Editing a nanobody against human alsin

The target is human alsin (ALS2): GYIASLHELATTERRFYSKLSDIKSQILRPLLSLENLGTTTTVQLLQEVASRFSKLCYLIGQHGASLSSFLHGVKEARSLVILKHSSLFLDSYTEYCTSITNFLVMGGFQLLAKPAIDFLNKNQELLQDLSEVNDENTQLMEILNTLFFLPIRRLHNYAKVLLKLATCFEVASPEYQKLQDSSSCYECLALHLGRK

The starting nanobody, numbered sequentially like the target, is: EVQLVESGGGVVQPGRSLRLSCAASGFTFSEYAMHWVRQAPGKGLEWIGNIYFSGSTFYNPSLKSLVTISRDDSTNTLYLQMNSLRAEDTAIYYCARDSYDIETGWYESFDSWGKGTLVTVSS

Backbone model:
């Protein structure tokens, strides 16, 4: 029902936050601290990725904390944070995905200097665990792509949870329509960003 | 440049209410969690509470019934409403911007502070 779907959203948001936090602290921050990371252009693009990733992670952290408060007191679906603040979410995901796409189009992780490649190879088990790639024959570059595009998967999940919440209301109700419209917005964005 | 400017402090009688404001500039206010902190004469800093971008608030349990934090993203302003003021509420009140660091938790550091506004509760 409604409460169960809210708990699902809250639980999965905290898990997603934890995953983003681990990627930031264990991969991005150490990688960018290396003295010889690559060309000036490659470093600048990766710094932009890290900046947008950190901003998205911060948004998700705040959202997770807000959902805990929401479950204890809120009775109206339209007060749900991902509905009320949808433009902030959509913009933050778009900015991040644009940054990683720009990085990858310009050569991406393949253009990193040897110390950076060595760091990533040394941490391949961690990268595989974080990306949830189960095939141990998967190449490092594919693992990295999967890892850094996890936010698109999350957008699909938002869309699904919003549809579940919609089923708790009458089809003719304003709540149903708002939840369905929002679900469509998140799904549309996920499909758009996935094709790039 | 990030700037936080508190206002609304002054001398107020016990039992009265007071609303403090914090004007924010130099950053996208609507995306940040914001905090209120106070420091009584001769004492350390005391966290009052916070408000997330969503409007969700959390408070120091010892102050929860006495304070309300709100925000207006259209004017980039953070508010602290204080009720039933007591002499022990005399302090310099600061607003602060959250500096989120995942290794140390969500609430452990603030990267920008205002200069504070003095509230004196005396008869």
């Amino acid at each position: 029902g409604y409460i169960a779907s809210l708990h699902e959203l809250a639980t999965t948001e905290r898990r997603f936050y934890s995953k983003l936090s681990d990627i930031k602290s264990q991969i991005l921050r150490p990688l960018l601290s290396l003295e010889n990371l690559g060309t000036t252009t490659t470093v600048q693009l990766l710094q932009e990725v890290a900046s947008r990733f950190s901003k998205l992670c911060y948004l998700i952290g705040q959202h997770g904390a807000s959902l805990s408060s929401f479950l204890h007191g809120v009775k109206e679906a339209r007060s749900l944070v991902i509905l009320k603040h949808s433009s902030l979410f959509l913009d933050s995901y778009t900015e991040y995905c644009t940054s990683i796409t720009n990085f990858l189009v310009m050569g991406g992780f393949q253009l990193l200097a040897k110390p950076a490649i060595d760091f990533l190879n040394k941490n391949q088990e961690l990268l595989q665990d974080l990306s949830e790639v189960n095939d141990e024959n998967t190449q490092l570059m594919e693992i990295l792509n999967t890892l850094f595009f996890l936010p698109i998967r999350r957008l699909h999940n938002y869309a699904k949870v919003l549809l579940k919440l919609a089923t708790c209301f009458e089809v003719a109700s304003p709540e149903y329509q708002k939840l369905q419209d929002s679900s469509s917005c998140y799904e549309c964005l996920a499909l758009h960003l996935g094709r790039k | 440049e990030v700037q936080l400017v508190e206002s609304g402090g002054g001398v107020v009688q016990p039992g009265r209410s007071l609303r403090l404001s914090c004007a924010a500039s130099g950053f996208t206010f609507s995306e940040y969690a914001m905090h209120w902190v106070r420091q009584a004469p001769g004492k350390g800093l005391e966290w009052i509470g916070n408000i997330y971008f969503s409007g969700s608030t959390f408070y120091n349990p010892s102050l929860k019934s006495l304070v309300t934090i709100s925000r207006d993203d259209s004017t980039n302003t953070l508010y602290l409403q204080m009720n039933s003021l007591r002499a022990e509420d005399t302090a310099i009140y600061y607003c602060a911007r959250d500096s989120y660091d995942i290794e140390t938790g969500w609430y452990e550091s603030f990267d920008s502070w205002g200069k504070g506004t003095l509230v004196t509760v005396s008869s």

Every structure and binding effect described here is a computed prediction, not a measurement.

If E103Y + Y107S were the only changes to the starting design, would binding remain the same? Yes, it is predicted to stay about level. Binder Glu103, in the CDR3 loop, forms a salt bridge with target Arg29, whereas tyrosine only grazes Arg29, Leu32 and Ser33. Binder Asp101 gains a backbone hydrogen bond to target Lys24, which may offset the loss, and position 107 has no steady contact either way. The starting design remains the parent, the best so far and the base for new edits.

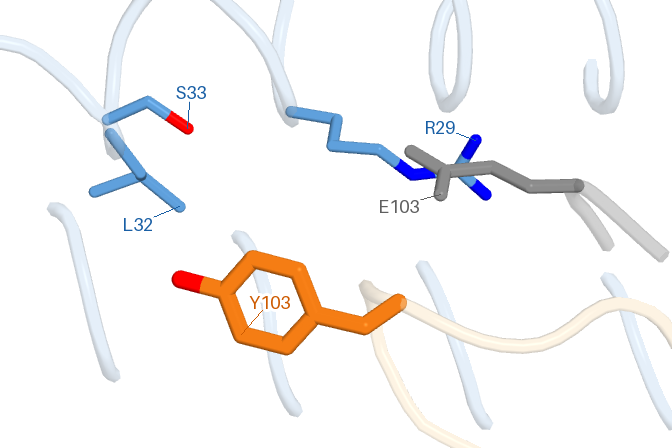
E103Y beside target Arg29, Leu32 and Ser33, with the old side chain overlaid in gray, the new one in orange and target residues in blue. Here and below, any dashes link polar atoms that lie close in one sampled model; the text follows the consensus of the predictions, so the two can differ.

Does binding survive Y107S + E108D + S109A intact? No, it is predicted to weaken, and the edits are dropped. None of these CDR3 positions holds the target before or after. Their neighbors actually gain packing, including binder Ile102 against target Leu28, so the contacts do not explain the decline.

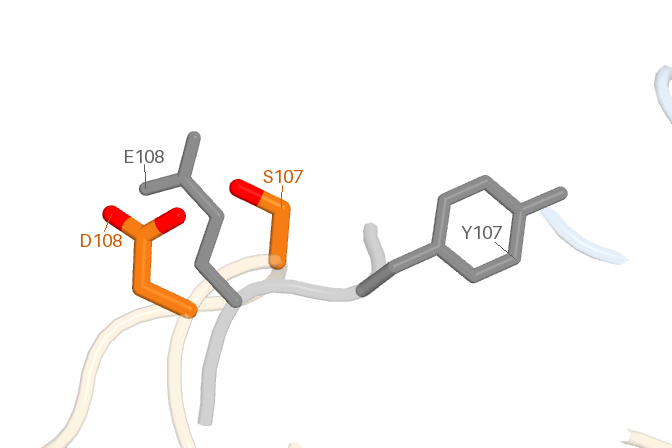
Y107S + E108D, with no target residue near enough to draw.

Where does S109A alone belong: stronger binder, weaker binder or no change? No change is predicted, so the parent stays. Neither serine nor alanine engages the target, and gains elsewhere, including hydrogen bonds from binder Tyr100 to target Lys24 and Ser54, bring no clear benefit. The previous decline therefore probably involves the other edits or their combination.

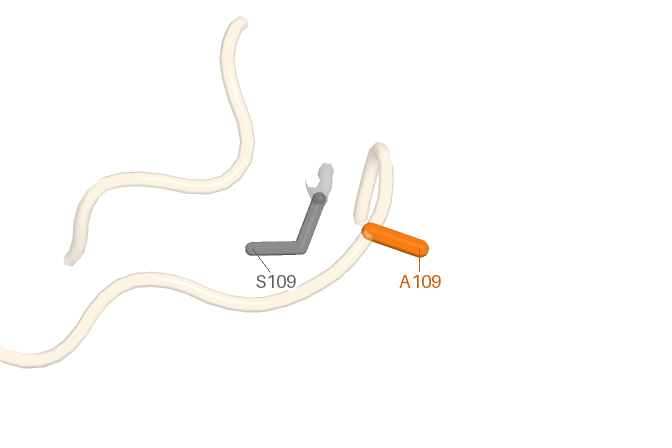
S109A, with no target residue in range.

Would binding hold steady if the parent took on S30R + F58Y + I102L + W106E? Yes, modelled binding is about the same. In CDR1, the new Arg30 rests against target Leu88. In CDR2, Phe58 only brushes the target, while tyrosine packs against Ala65 and hydrogen bonds to its backbone. Binder position 102 shifts from target Lys24 to Lys55 and Tyr58, and Glu106 forms a salt bridge with target Arg29 where tryptophan had no steady partner. Binder Ser54, however, loses its packing against target Val81. New contacts need not add up to a better design, and the parent is unchanged.

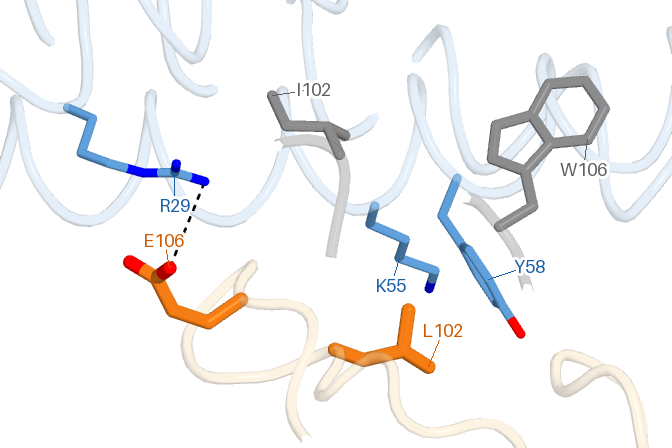
I102L + W106E with target Arg29, Lys55 and Tyr58.

Does binding come through F58Y + E103Y + E108H intact? Yes, and it is predicted to improve, making this the new parent. Binder Tyr58, with its added hydroxyl, again bonds to the backbone of target Ala65. Tyr103 trades the salt bridge to target Arg29 for a light touch, and position 108 still has no steady contact. Nearby, binder Tyr100, Asp101 and Ile102 gain contacts with target Ser54, Lys24 and Leu28, respectively. CDR3 may be better seated, but no single edit can take the credit, and both new tyrosines have already appeared in neutral rounds.

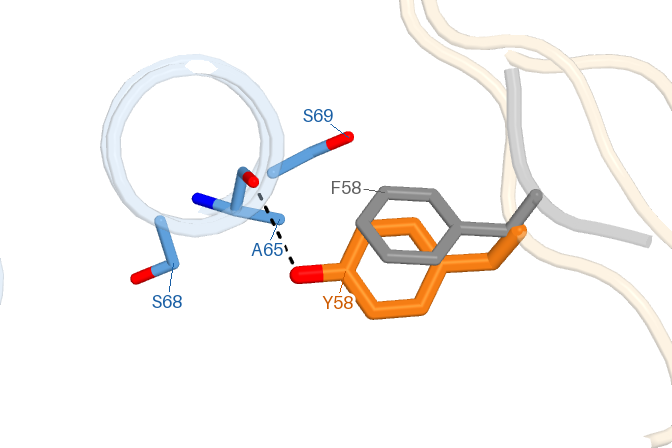
F58Y with target Ala65, Ser68 and Ser69.

Does Y107E make a stronger binder, a weaker one or no difference? The prediction is no real difference, and the edit is left behind. The binder's tyrosine has no steady partner and the glutamate merely skims target Tyr17, suggesting that little depends on this side chain.

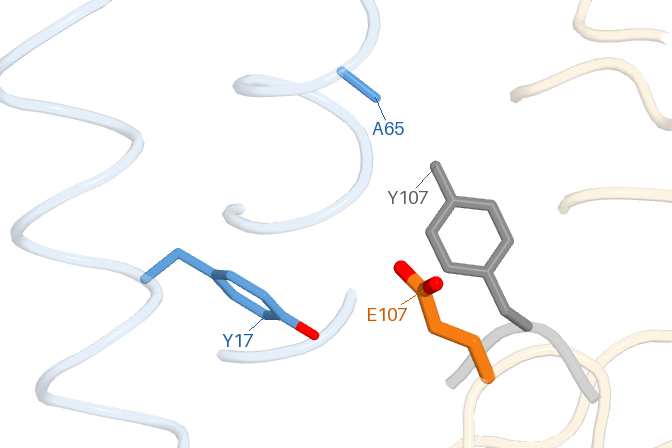
Y107E with target Tyr17 and Ala65.

If Y103W were the only difference from the parent, would binding remain the same? Yes, it is expected to stay about level. The larger ring turns a glancing contact into packing against target Arg29 and Leu32, and binder Tyr107 reaches target Tyr17 and Gly61. Binder Tyr100 loses its packing against target Ser54, perhaps cancelling the gain. The edit is not adopted here.

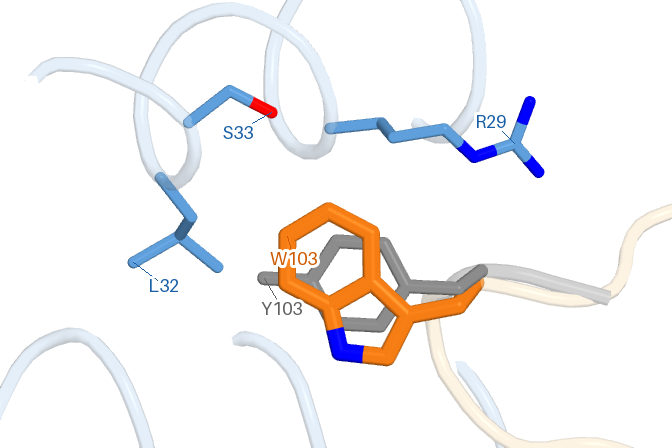
Y103W with target Arg29, Leu32 and Ser33.

Does binding survive S30R on its own? Yes, and the prediction improves slightly, so Arg30 joins the parent. Serine makes no steady contact, while the longer arginine just reaches target Ser87 and Leu88. That extra reach may account for the small gain, with no salt bridge involved.

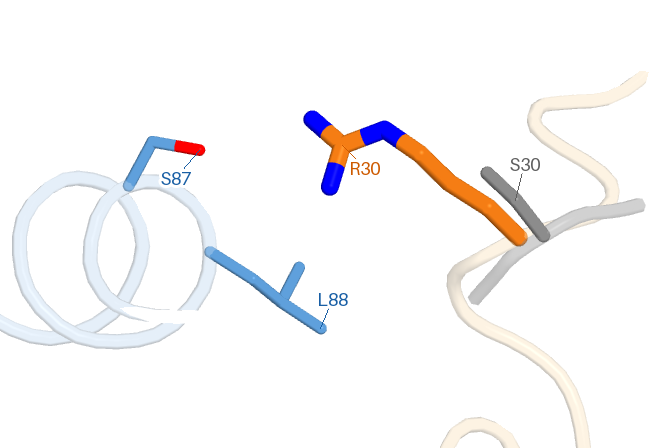
S30R with target Ser87 and Leu88.

Which bin fits Y103W + W106E + Y107R: stronger, weaker or unchanged? Slightly stronger, by prediction, and all three edits carry forward. In this parent, Tyr103 leans on target Arg29, and tryptophan extends that packing to the hydrophobic Leu32. Binder positions 106 and 107 have no steady contacts before or after. Since Y103W alone was neutral earlier, the gain cannot be pinned on it.

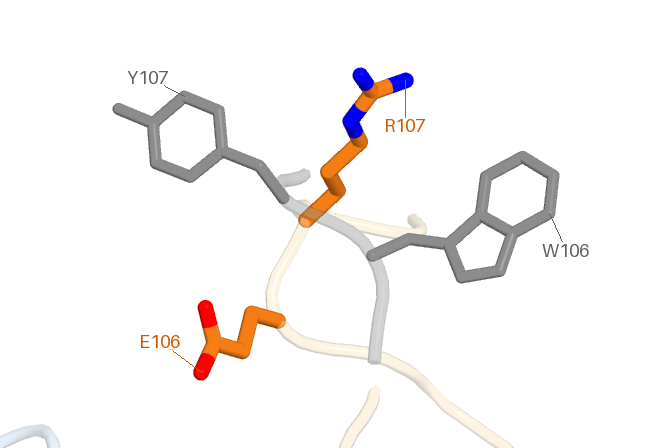
W106E + Y107R, with no target residue close enough to show.

Would binding stay the same with I102M + S109A? Yes, computed binding hardly moves, and the parent stands. Binder Ile102 sits against target Lys24, Leu28 and Ala50. Flexible methionine keeps the first two and exchanges Ala50 for Arg29 and Leu32, while preserving the backbone hydrogen bond to Arg29. Binder position 109 remains uninvolved.

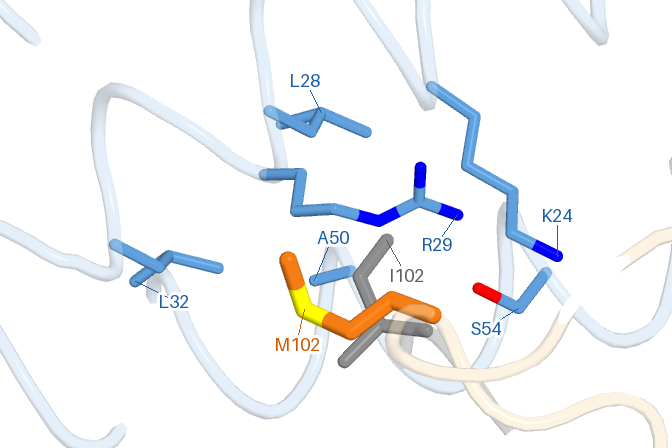
I102M among target Lys24, Leu28, Arg29, Leu32 and Ala50.

Does binding withstand I102L + S109A? Yes, it is predicted to remain intact, though no better, so the parent is kept. Leucine lies against target Leu28, Arg29 and Leu32 and retains the same backbone bond, while Ala109 again finds no partner. This patch seems to accept several hydrophobic side chains of similar size.

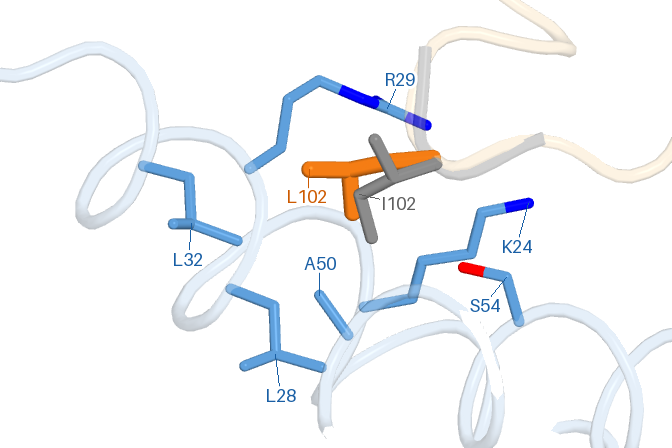
I102L among target Lys24, Leu28, Arg29, Leu32 and Ala50.

Is R30L + A33V + Y100V a stronger binder, a weaker one or unchanged? It is predicted to be far weaker and is discarded. Leu30 stays peripheral, like the arginine, and Val100 keeps the tyrosine's partners, target Lys55 and Tyr58. Val33 retains alanine's backbone bond to target Tyr58 and adds packing against Tyr58 and Gln62. But binder Glu31 and Phe53 both lose backbone hydrogen bonds to target Gln62, and Phe53 leaves target Leu88. A branched residue at 33 may crowd this area, though losing the ring at 100 or the arginine at 30 could also matter.

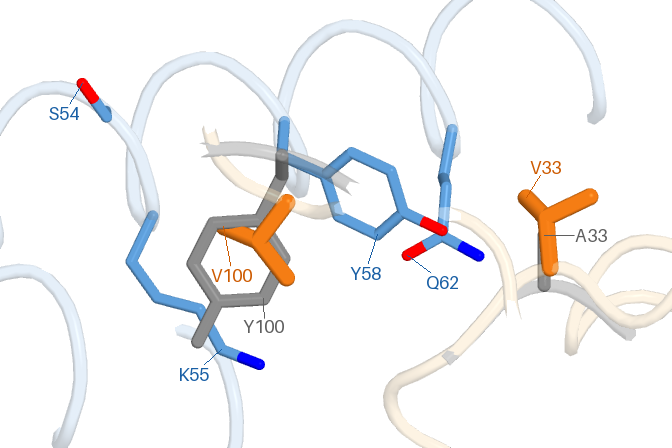
A33V + Y100V with target Ser54, Lys55, Tyr58 and Gln62.

If the parent took on S99E + I102L + S109A, would binding remain the same? No, it is predicted to decrease, and the edits are rejected. The latter two were neutral together, which points to S99E, although neither residue at 99 steadily contacts the target. Binder position 102 shifts its packing to target Ser51 and Ser54 and loses its bond to Arg29, while binder Thr104 loses backbone bonds to target Lys24 and Arg29. The larger, charged glutamate may reshape CDR3.

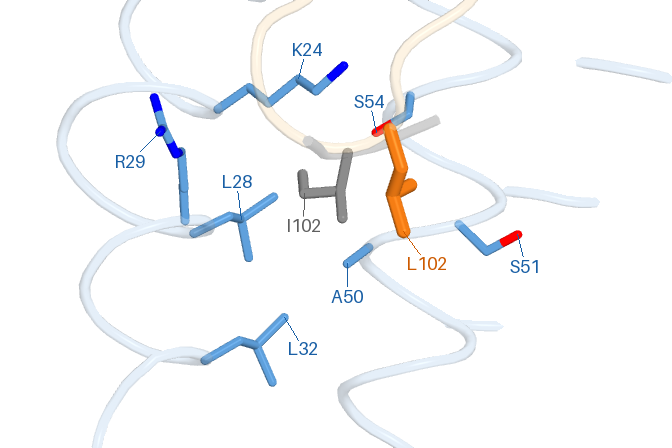
I102L with target residues including Lys24, Arg29, Ser51 and Ser54.

Does binding survive Y32Q + A33Q intact? No, predicted binding weakens greatly, and the parent stays. In the parent's CDR1, Tyr32 lightly touches target Tyr58 and Gln62, and Ala33 makes a backbone hydrogen bond to that tyrosine. The edited nanobody cannot be placed reliably, so there are no new contacts to interpret. Crowding at 33 is again plausible, as is lost support from the ring at 32.

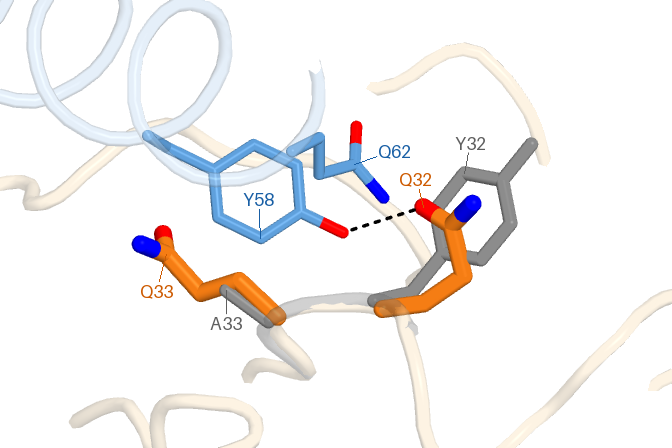
Y32Q + A33Q with target Tyr58 and Gln62.

The best design overall carries S30R + F58Y + E103W + W106E + Y107R + E108H. It is predicted to bind far better than the start, with moderate confidence in the modelled interface.

Its sequence is: EVQLVESGGGVVQPGRSLRLSCAASGFTFREYAMHWVRQAPGKGLEWIGNIYFSGSTYYNPSLKSLVTISRDDSTNTLYLQMNSLRAEDTAIYYCARDSYDIWTGERHSFDSWGKGTLVTVSS

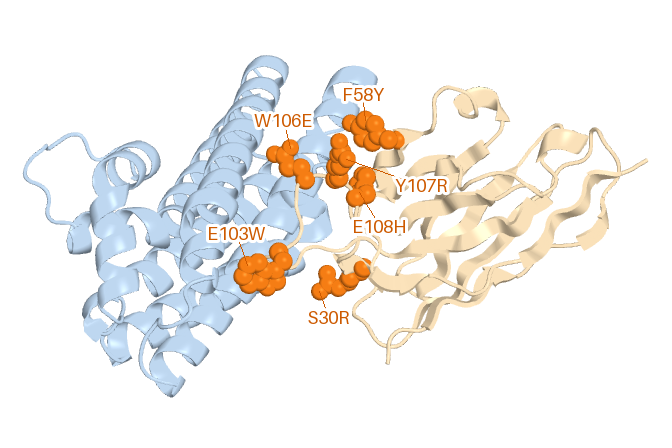
The final complex, with the target in pale blue, the binder in pale orange and side chains that differ from the start as orange spheres.

Against this target, the predictions favor keeping an aromatic core ringed by polar contacts, though much of it was never edited. Binder Phe53 nestles among target Leu59, Gln62, Val81, His85, Leu88 and Phe89, with binder Tyr52 alongside. Binder Glu31 pairs with target Lys55, binder Ser54 bonds to target Ser66, and binder Asp98 and Tyr100 hold target Tyr58.

Around that core, they favor a medium-sized hydrophobic residue at binder position 102, CDR3 backbone bonds to target Lys24 and Arg29, and, slightly, arginine at 30. A hydrogen-bonding tyrosine at binder position 58 and a broad ring at 103 accompany gains only in combination with other edits. The predictions argue against glutamate at 99, against Y107S + E108D + S109A, and most strongly against combinations that enlarge binder Ala33 while removing the tyrosine at 32 or 100.